# Design review: a helical minibinder for Bcl-2-like protein 15

This site on Bcl-2-like protein 15 poses a problem of mixed chemistry. Its helices expose valine, leucine, proline and methionine among acidic and basic side chains, so a binder has to fit a surface that is part oily and part charged.

Target sequence: MAQKNFEHEISDILCCFFDEPYLDTDSPSDFDPVKIADQLRQLGDHYDETVIQPLMRDVQKAATDQASVAFTKSVDMLCRMWVAERPEVVPEKHLLKATMALSLYVKRNCPDLKNHVRGAIVNIINNRLSNWIMQQGGWEQVSSL

Starting binder, 63 residues: NQLSDAEKELALRKLRRDFMKRLKEAARRVAAGDDDGDSGSYFDEMERMVDEFEDKLKKVLRQ

This is the structural model for those sequences.
């Protein structure tokens, strides 16, 4: 199923994003998760960490089994804020940017949270962004600025 | 009093600037460890500021 292949792509991209051991680098020639992960880090690095840091303090204070829910709420709040600020940008672009900005913050400042929020990251991308990503022409089209 | 397109654009830019200023001030308080006890969590404060911002934007766009 295309959806199951898409989840495997997300997993490969996130392994590269978080600098984890890359289990299988022999992907189809038209899928480059290292390049896509680099582009997603740039996309997430476009935001002012002073706004993000306090949101993540609340996620860090959450109980371990609630960190995924707290992360998702913080993504949604940041996304909601930027939709209001820049309504000319499609909501899916704001959602991807917010997801990657908070994920990058986890990578740099809260690596202990990584495994507790990975499921939320996969869930947001797979369930809320997959159709949009496919409609735009794939990962490289949506991960550029 | 109806606003011209130019007046709406000016008002929207001011609202965005004021919102970002308030948001960054709140973020700096939390980052400095200033425990103000009165407001609840930063998420709740941010939610209230976003609600207000959205309402002010809608009012400007209706004028």
């Amino acid at each position: 199923m295309a959806q199951k292949n898409f989840e495997h792509e997300i997993s490969d991209i996130l392994c590269c994003f978080f600098d984890e051991p890359y289990l299988d680098t022999d992907s189809p020639s038209d899928f480059d998760p290292v390049k896509i992960a680099d582009q997603l880090r740039q996309l997430g690095d476009h935001y002012d960490e002073t706004v993000i840091q306090p949101l993540m303090r609340d996620v860090q204070k959450a109980a371990t089994d609630q960190a995924s829910v707290a992360f998702t709420k913080s993504v949604d709040m940041l996304c909601r804020m930027w939709v209001a600020e820049r309504p000319e940008v499609v909501p899916e672009k704001h959602l991807l940017k917010a997801t990657m900005a908070l994920s990058l913050y986890v990578k740099r400042n809260c690596p202990d949270l990584k495994n507790h929020v990975r499921g939320a990251i996969v869930n947001i991308i797979n369930n809320r962004l997959s159709n949009w990503i496919m409609q735009q022409g794939g990962w490289e089209q949506v991960s550029s600025l | 009093n109806q606003l011209s397109d130019a007046e709406k654009e000016l008002a929207l830019r001011k609202l965005r600037r004021d919102f970002m200023k308030r948001l960054k001030e709140a973020a700096r308080r939390v980052a400095a460890g200033d425990d103000d006890g009165d407001s609840g969590s930063y998420f709740d404060e941010m939610e209230r500021m976003v609600d207000e911002f959205e309402d002010k934007l809608k009012k400007v766009l209706r004028q």

All structures and outcomes here are computed predictions, and none has been measured. Each step makes one or two swaps in the binder and is compared with the baseline, the best design up to that point.

## 1. K24R

Binder K24, in the first helix, forms a salt bridge with target D48. Swapping in arginine is predicted to leave an about equally good binder, so the baseline stands. R24 rests against target T50 instead, perhaps trading one modest contact for another.

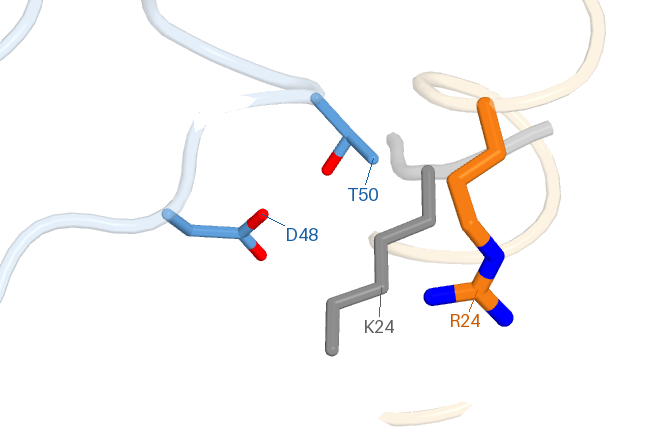
K24R beside target D48 and T50, with the old side chain gray, the new one orange and target residues blue. These views use one predicted model apiece and draw its polar contacts as dashes; the discussion ignores those that don't recur across predictions.

## 2. F53Y and E54Q

In the binder's second helix, F53 lies against target A84 and E85, while E54 pairs with target R80. Predicted affinity goes down, and both swaps are dropped. Y53 hydrogen-bonds to the backbone of target A84, but Q54 only grazes R80 and A84, and binder L57 loses its contact. The missing salt bridge may contribute, although this step cannot separate the swaps.

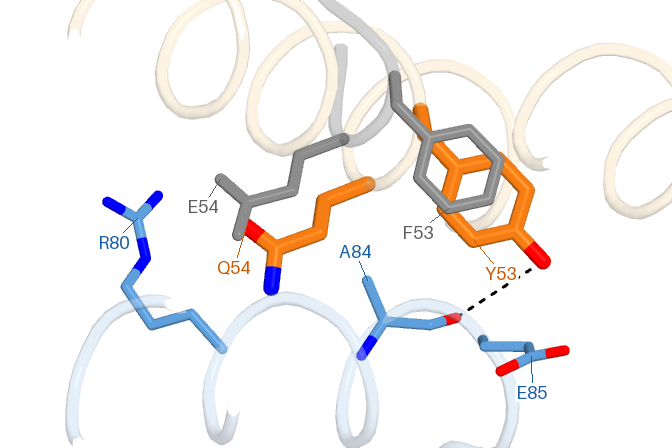
F53Y and E54Q with target R80, A84 and E85.

## 3. D51Y

Binder D51 also forms a salt bridge with target R80. The prediction for tyrosine here is reduced binding, so aspartate stays. Y51 hydrogen-bonds to R80, probably a poor substitute for a charge pair, and binder L57 again leaves target A84.

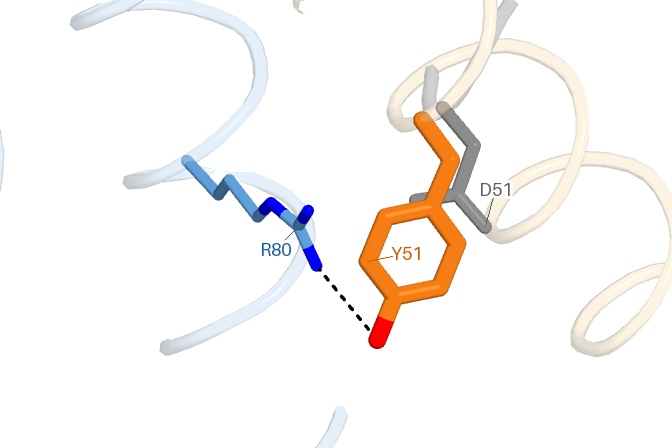
D51Y next to target R80.

## 4. E47Y

Binder E47 sits against target M77. With tyrosine in its place, modelled binding appears greatly diminished, and the swap is discarded. Y47 cannot be placed reliably, so its contacts offer no explanation.

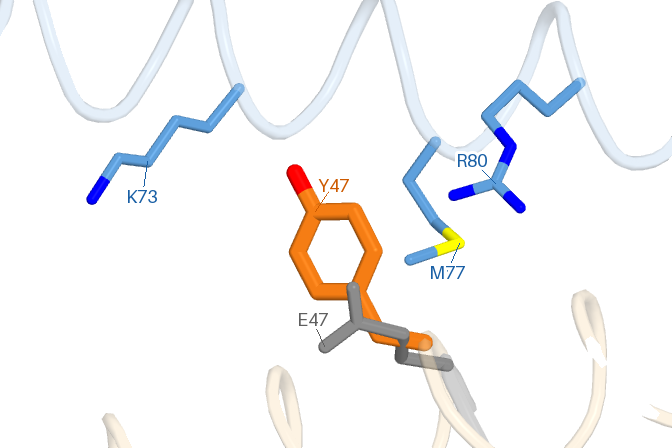
E47Y with target K73, M77 and R80.

## 5. Y42F

Binder Y42, in the second helix, covers target P54 and L55. Swapping in phenylalanine is expected to make a much stronger binder, and this becomes the baseline. F42 keeps both contacts and adds target V51. Binder A27 shifts from P54 to V51, binder M46 also reaches V51, and binder M20 meets target E85. Removing the hydroxyl likely lets the ring settle into this nonpolar patch without burying a polar group.

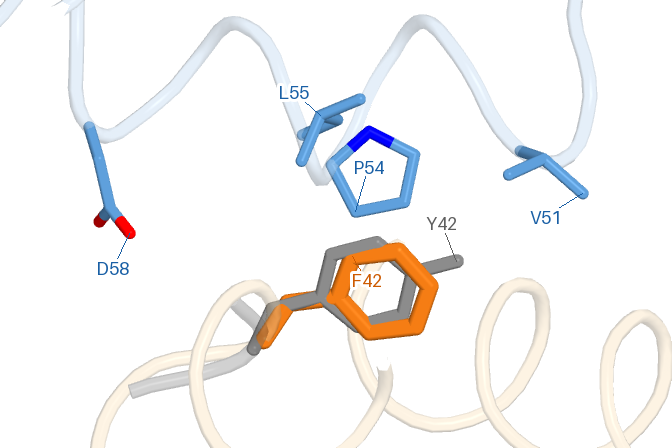
Y42F among target V51, P54, L55 and D58.

## 6. F19L and F43A

Binder F19 touches target M81, and binder F43 lies across target L55, K73 and M77. Computed affinity goes up, and both swaps enter the baseline. L19 only brushes target A84, while A43 touches K73 and makes a backbone hydrogen bond to target D58.

Elsewhere, binder R16 moves its hydrogen bond from the backbone of target E85 to that of A84. Binder M20 gains target A84 and binder S41 gains D58, while binder L23 loses target V51 and binder V50 loses M81. Smaller side chains may let the helices reseat, but neither swap can take the credit alone.

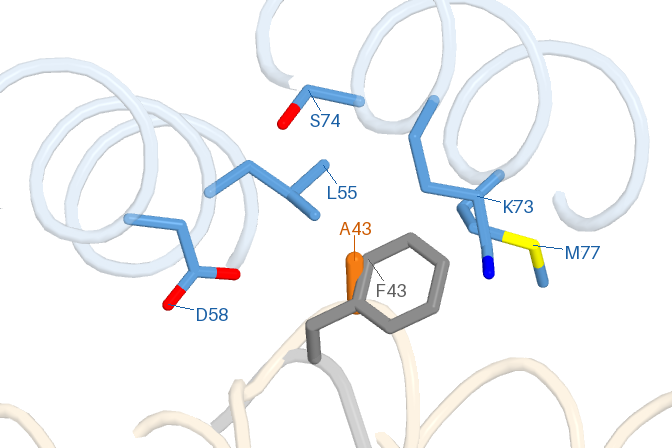
F43A with target L55, D58, K73, S74 and M77.

## 7. E54D

Binder E54 bridges to target R80. The predicted call for aspartate is essentially no change in binding, and glutamate stays. D54 keeps the salt bridge, suggesting that charge matters more than length here.

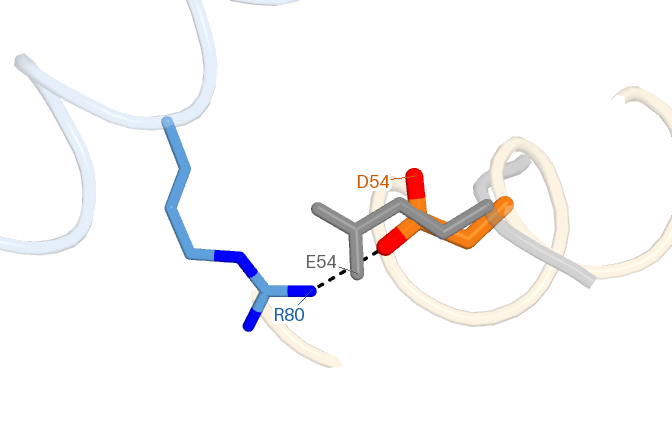
E54D beside target R80.

## 8. E47Y

In the current baseline, binder E47 lies along target K73 and M77 and forms salt bridges with K73 and R80. In the presence of E47Y, predicted binding is sharply diminished, so the baseline holds. Y47 leans on M77 and R80 but makes neither bridge. A neutral ring apparently cannot replace an acid between two basic groups.

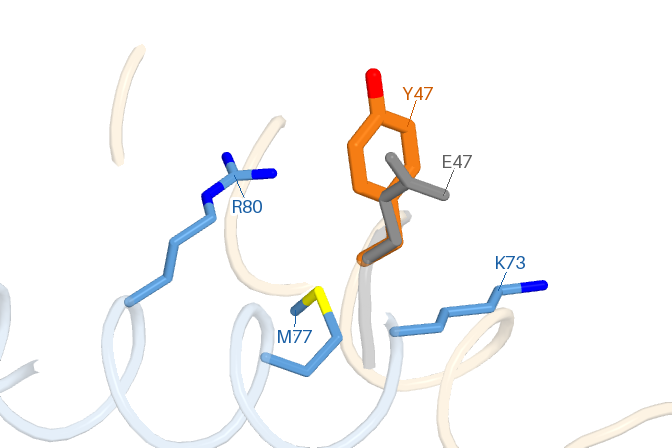
E47Y alongside target K73, M77 and R80.

## 9. M20E

Binder M20, in the first helix, contacts target M81, A84 and E85. Swapping in glutamate is predicted to give a weaker binder, and methionine remains. E20 finds no lasting partner, and binder A27 loses target V51. A carboxylate probably suits neither the nonpolar M81 and A84 nor the acidic E85.

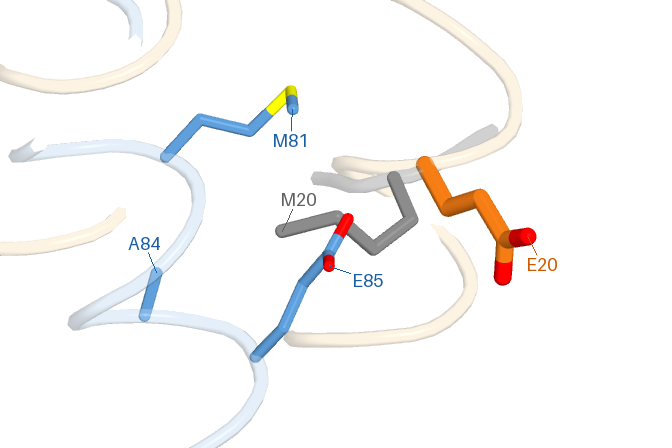
M20E with target M81, A84 and E85.

## 10. L19V

Binder L19 makes only glancing contact with target A84. With valine, computed affinity falls steeply, and leucine is kept. V19 has no stable target contact, and binder R16 and M20 both lose their hold on A84. So small a direct contact hardly explains so large a drop. Valine, shorter and branched near the backbone, may disturb the first helix or its packing within the binder.

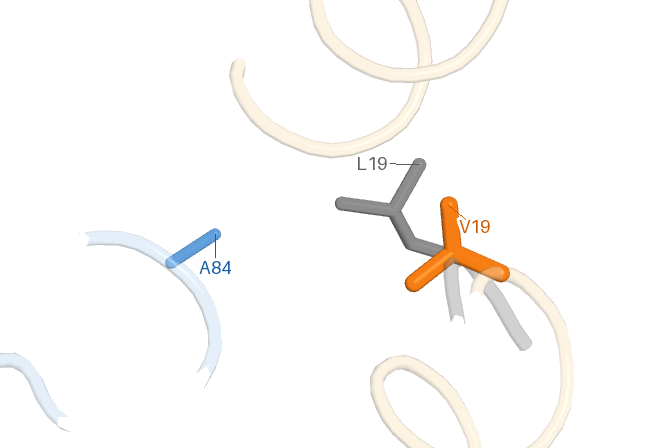
L19V near target A84.

## 11. L19V and L23S

Binder L19 skims target A84, and binder L23, a turn along, rests on target M81. The prediction for this pair is greatly reduced binding, and neither swap is kept. V19 again lacks a steady partner, and S23 scarcely reaches M81. Because L19V alone already does badly, the cost of serine is unclear.

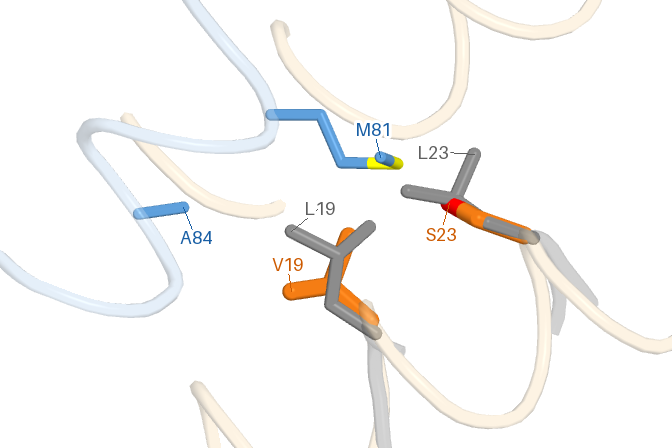
L19V and L23S with target M81 and A84.

## 12. V30K

Binder V30 touches target P54 and R57 and makes a backbone hydrogen bond to R57. With lysine present, modelled binding appears largely unaffected, and the baseline stands. K30 retains only the hydrogen bond, so valine's packing seems to contribute little.

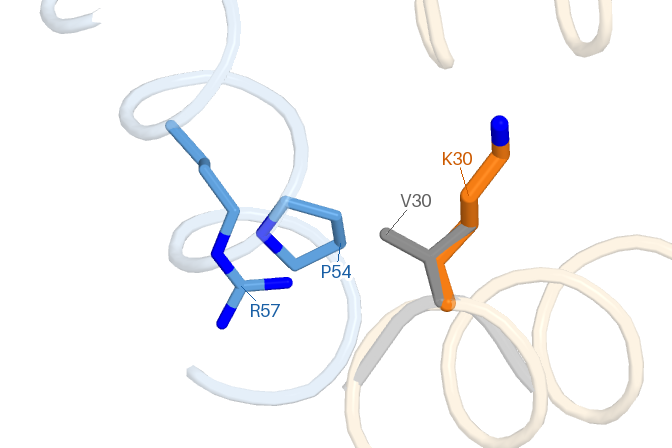
V30K beside target P54 and R57.

## 13. S41E and D51E

Binder S41, in a loop, sits against target D58, while binder D51 pairs with target R80. Swapping in both glutamates is expected to weaken the binder, and they are set aside. E41 gains a salt bridge to target K73 but lies close to the like-charged D58, and binder E47 loses its own bridge to K73. E51 hardly meets R80. Either swap could be responsible.

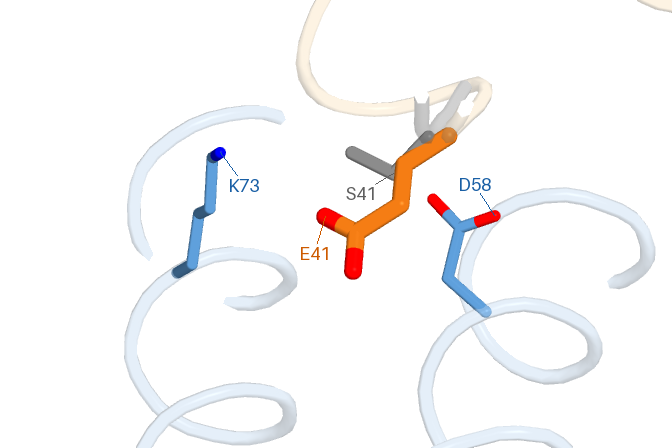
S41E with target D58 and K73.

## 14. F42V

Binder F42 spans target V51, P54 and L55, with a backbone hydrogen bond to D58. Predicted affinity drops heavily with valine, so phenylalanine stays. V42 reaches only P54. Binder A27 slips from V51 to P54, and binder M20 loses target M81 and A84. Valine is probably too small to fill the patch, which would explain why contacts shift elsewhere too.

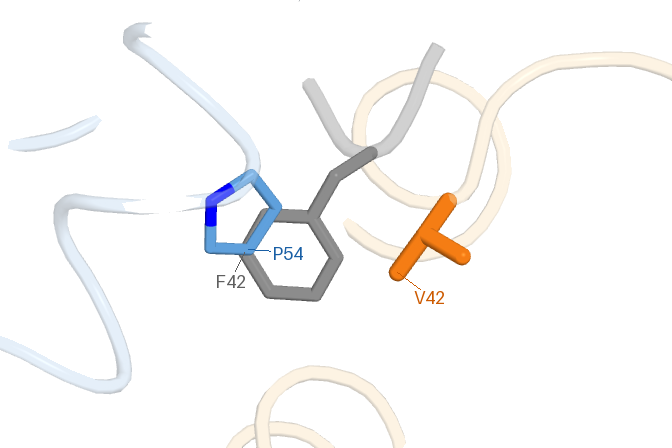
F42V at target P54, with the old binder laid onto the new pose.

## 15. D44L

Binder D44 forms a salt bridge with target K73. The predicted call for leucine is about the same binding, leaving the baseline unchanged. L44 only grazes K73, and binder S41 and A43 lose their packing against target D58 and K73, respectively. This bridge seems dispensable, perhaps because binder E47 also pairs with K73.

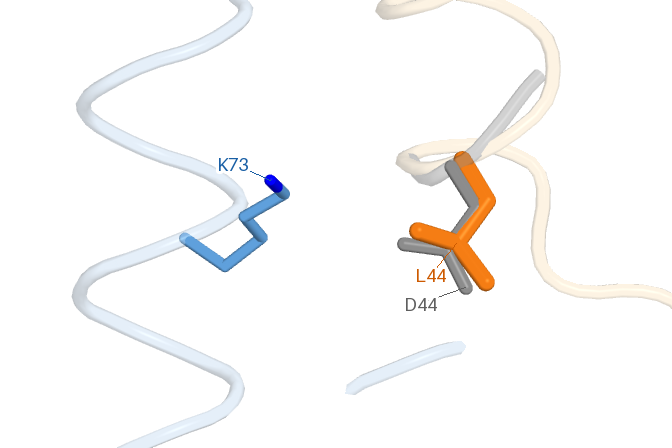
D44L next to target K73.

## 16. V30E and E54W

Binder V30 contacts target P54 and R57, and binder E54 pairs with target R80. With both swaps present, modelled binding appears diminished, and neither is carried forward. E30 keeps the P54 contact and the backbone hydrogen bond to R57, whereas W54 leaves R80 for target V83. The lost bridge is a plausible cause, though neither swap is tested alone.

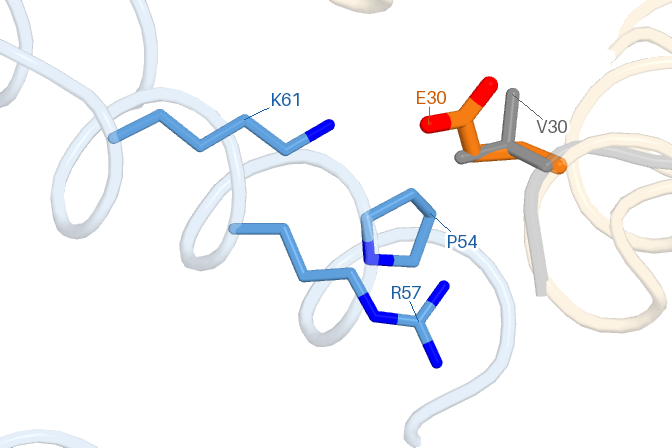
V30E with target P54, R57 and K61.

## 17. E54K

Binder E54, the partner of target R80, now changes on its own. Swapping in lysine is predicted to leave a weaker binder, so glutamate stays. K54 puts a positive charge near R80, likely turning attraction into repulsion.

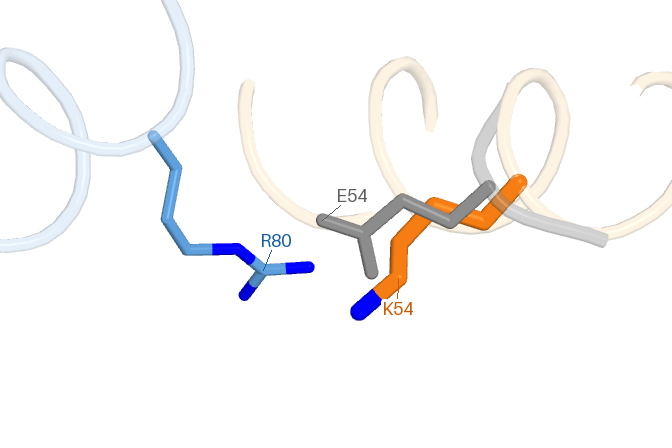
E54K beside target R80.

## The resulting design

The best design is the baseline from step 6, carrying F19L, Y42F and F43A. It is predicted to bind far better than the start, and its interface is modelled with confidence.

Final sequence: NQLSDAEKELALRKLRRDLMKRLKEAARRVAAGDDDGDSGSFADEMERMVDEFEDKLKKVLRQ

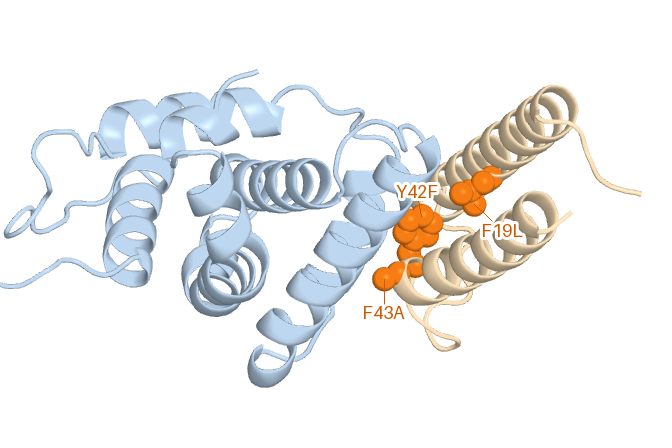
The final complex, with the target pale blue, the binder pale orange and the side chains changed by F19L, Y42F and F43A as orange spheres.

## What this target wants from a binder

The predictions favor a large, fully nonpolar ring at binder position 42, over target V51, P54 and L55. Phenylalanine does far better there than tyrosine or valine. Binder M46, L23 and V50 extend the nonpolar surface across target M77 and M81, though none is tested alone. At binder position 20, facing target M81, A84 and E85, methionine is preferred to an acid. Binder L19 and A43 are favored as a pair over two phenylalanines.

Around target K73 and R80, the predictions favor acids on the binder: glutamate at 47, aspartate at 51, and either at 54. Binder positions 24, 30 and 44 each tolerate the single swap tried, so they appear to offer some freedom.

The predictions argue most strongly against tyrosine at 47 and valine at 19 or 42, even though position 19 hardly meets the target. They also disfavor glutamate at 20, tyrosine at 51 and a positive charge at 54.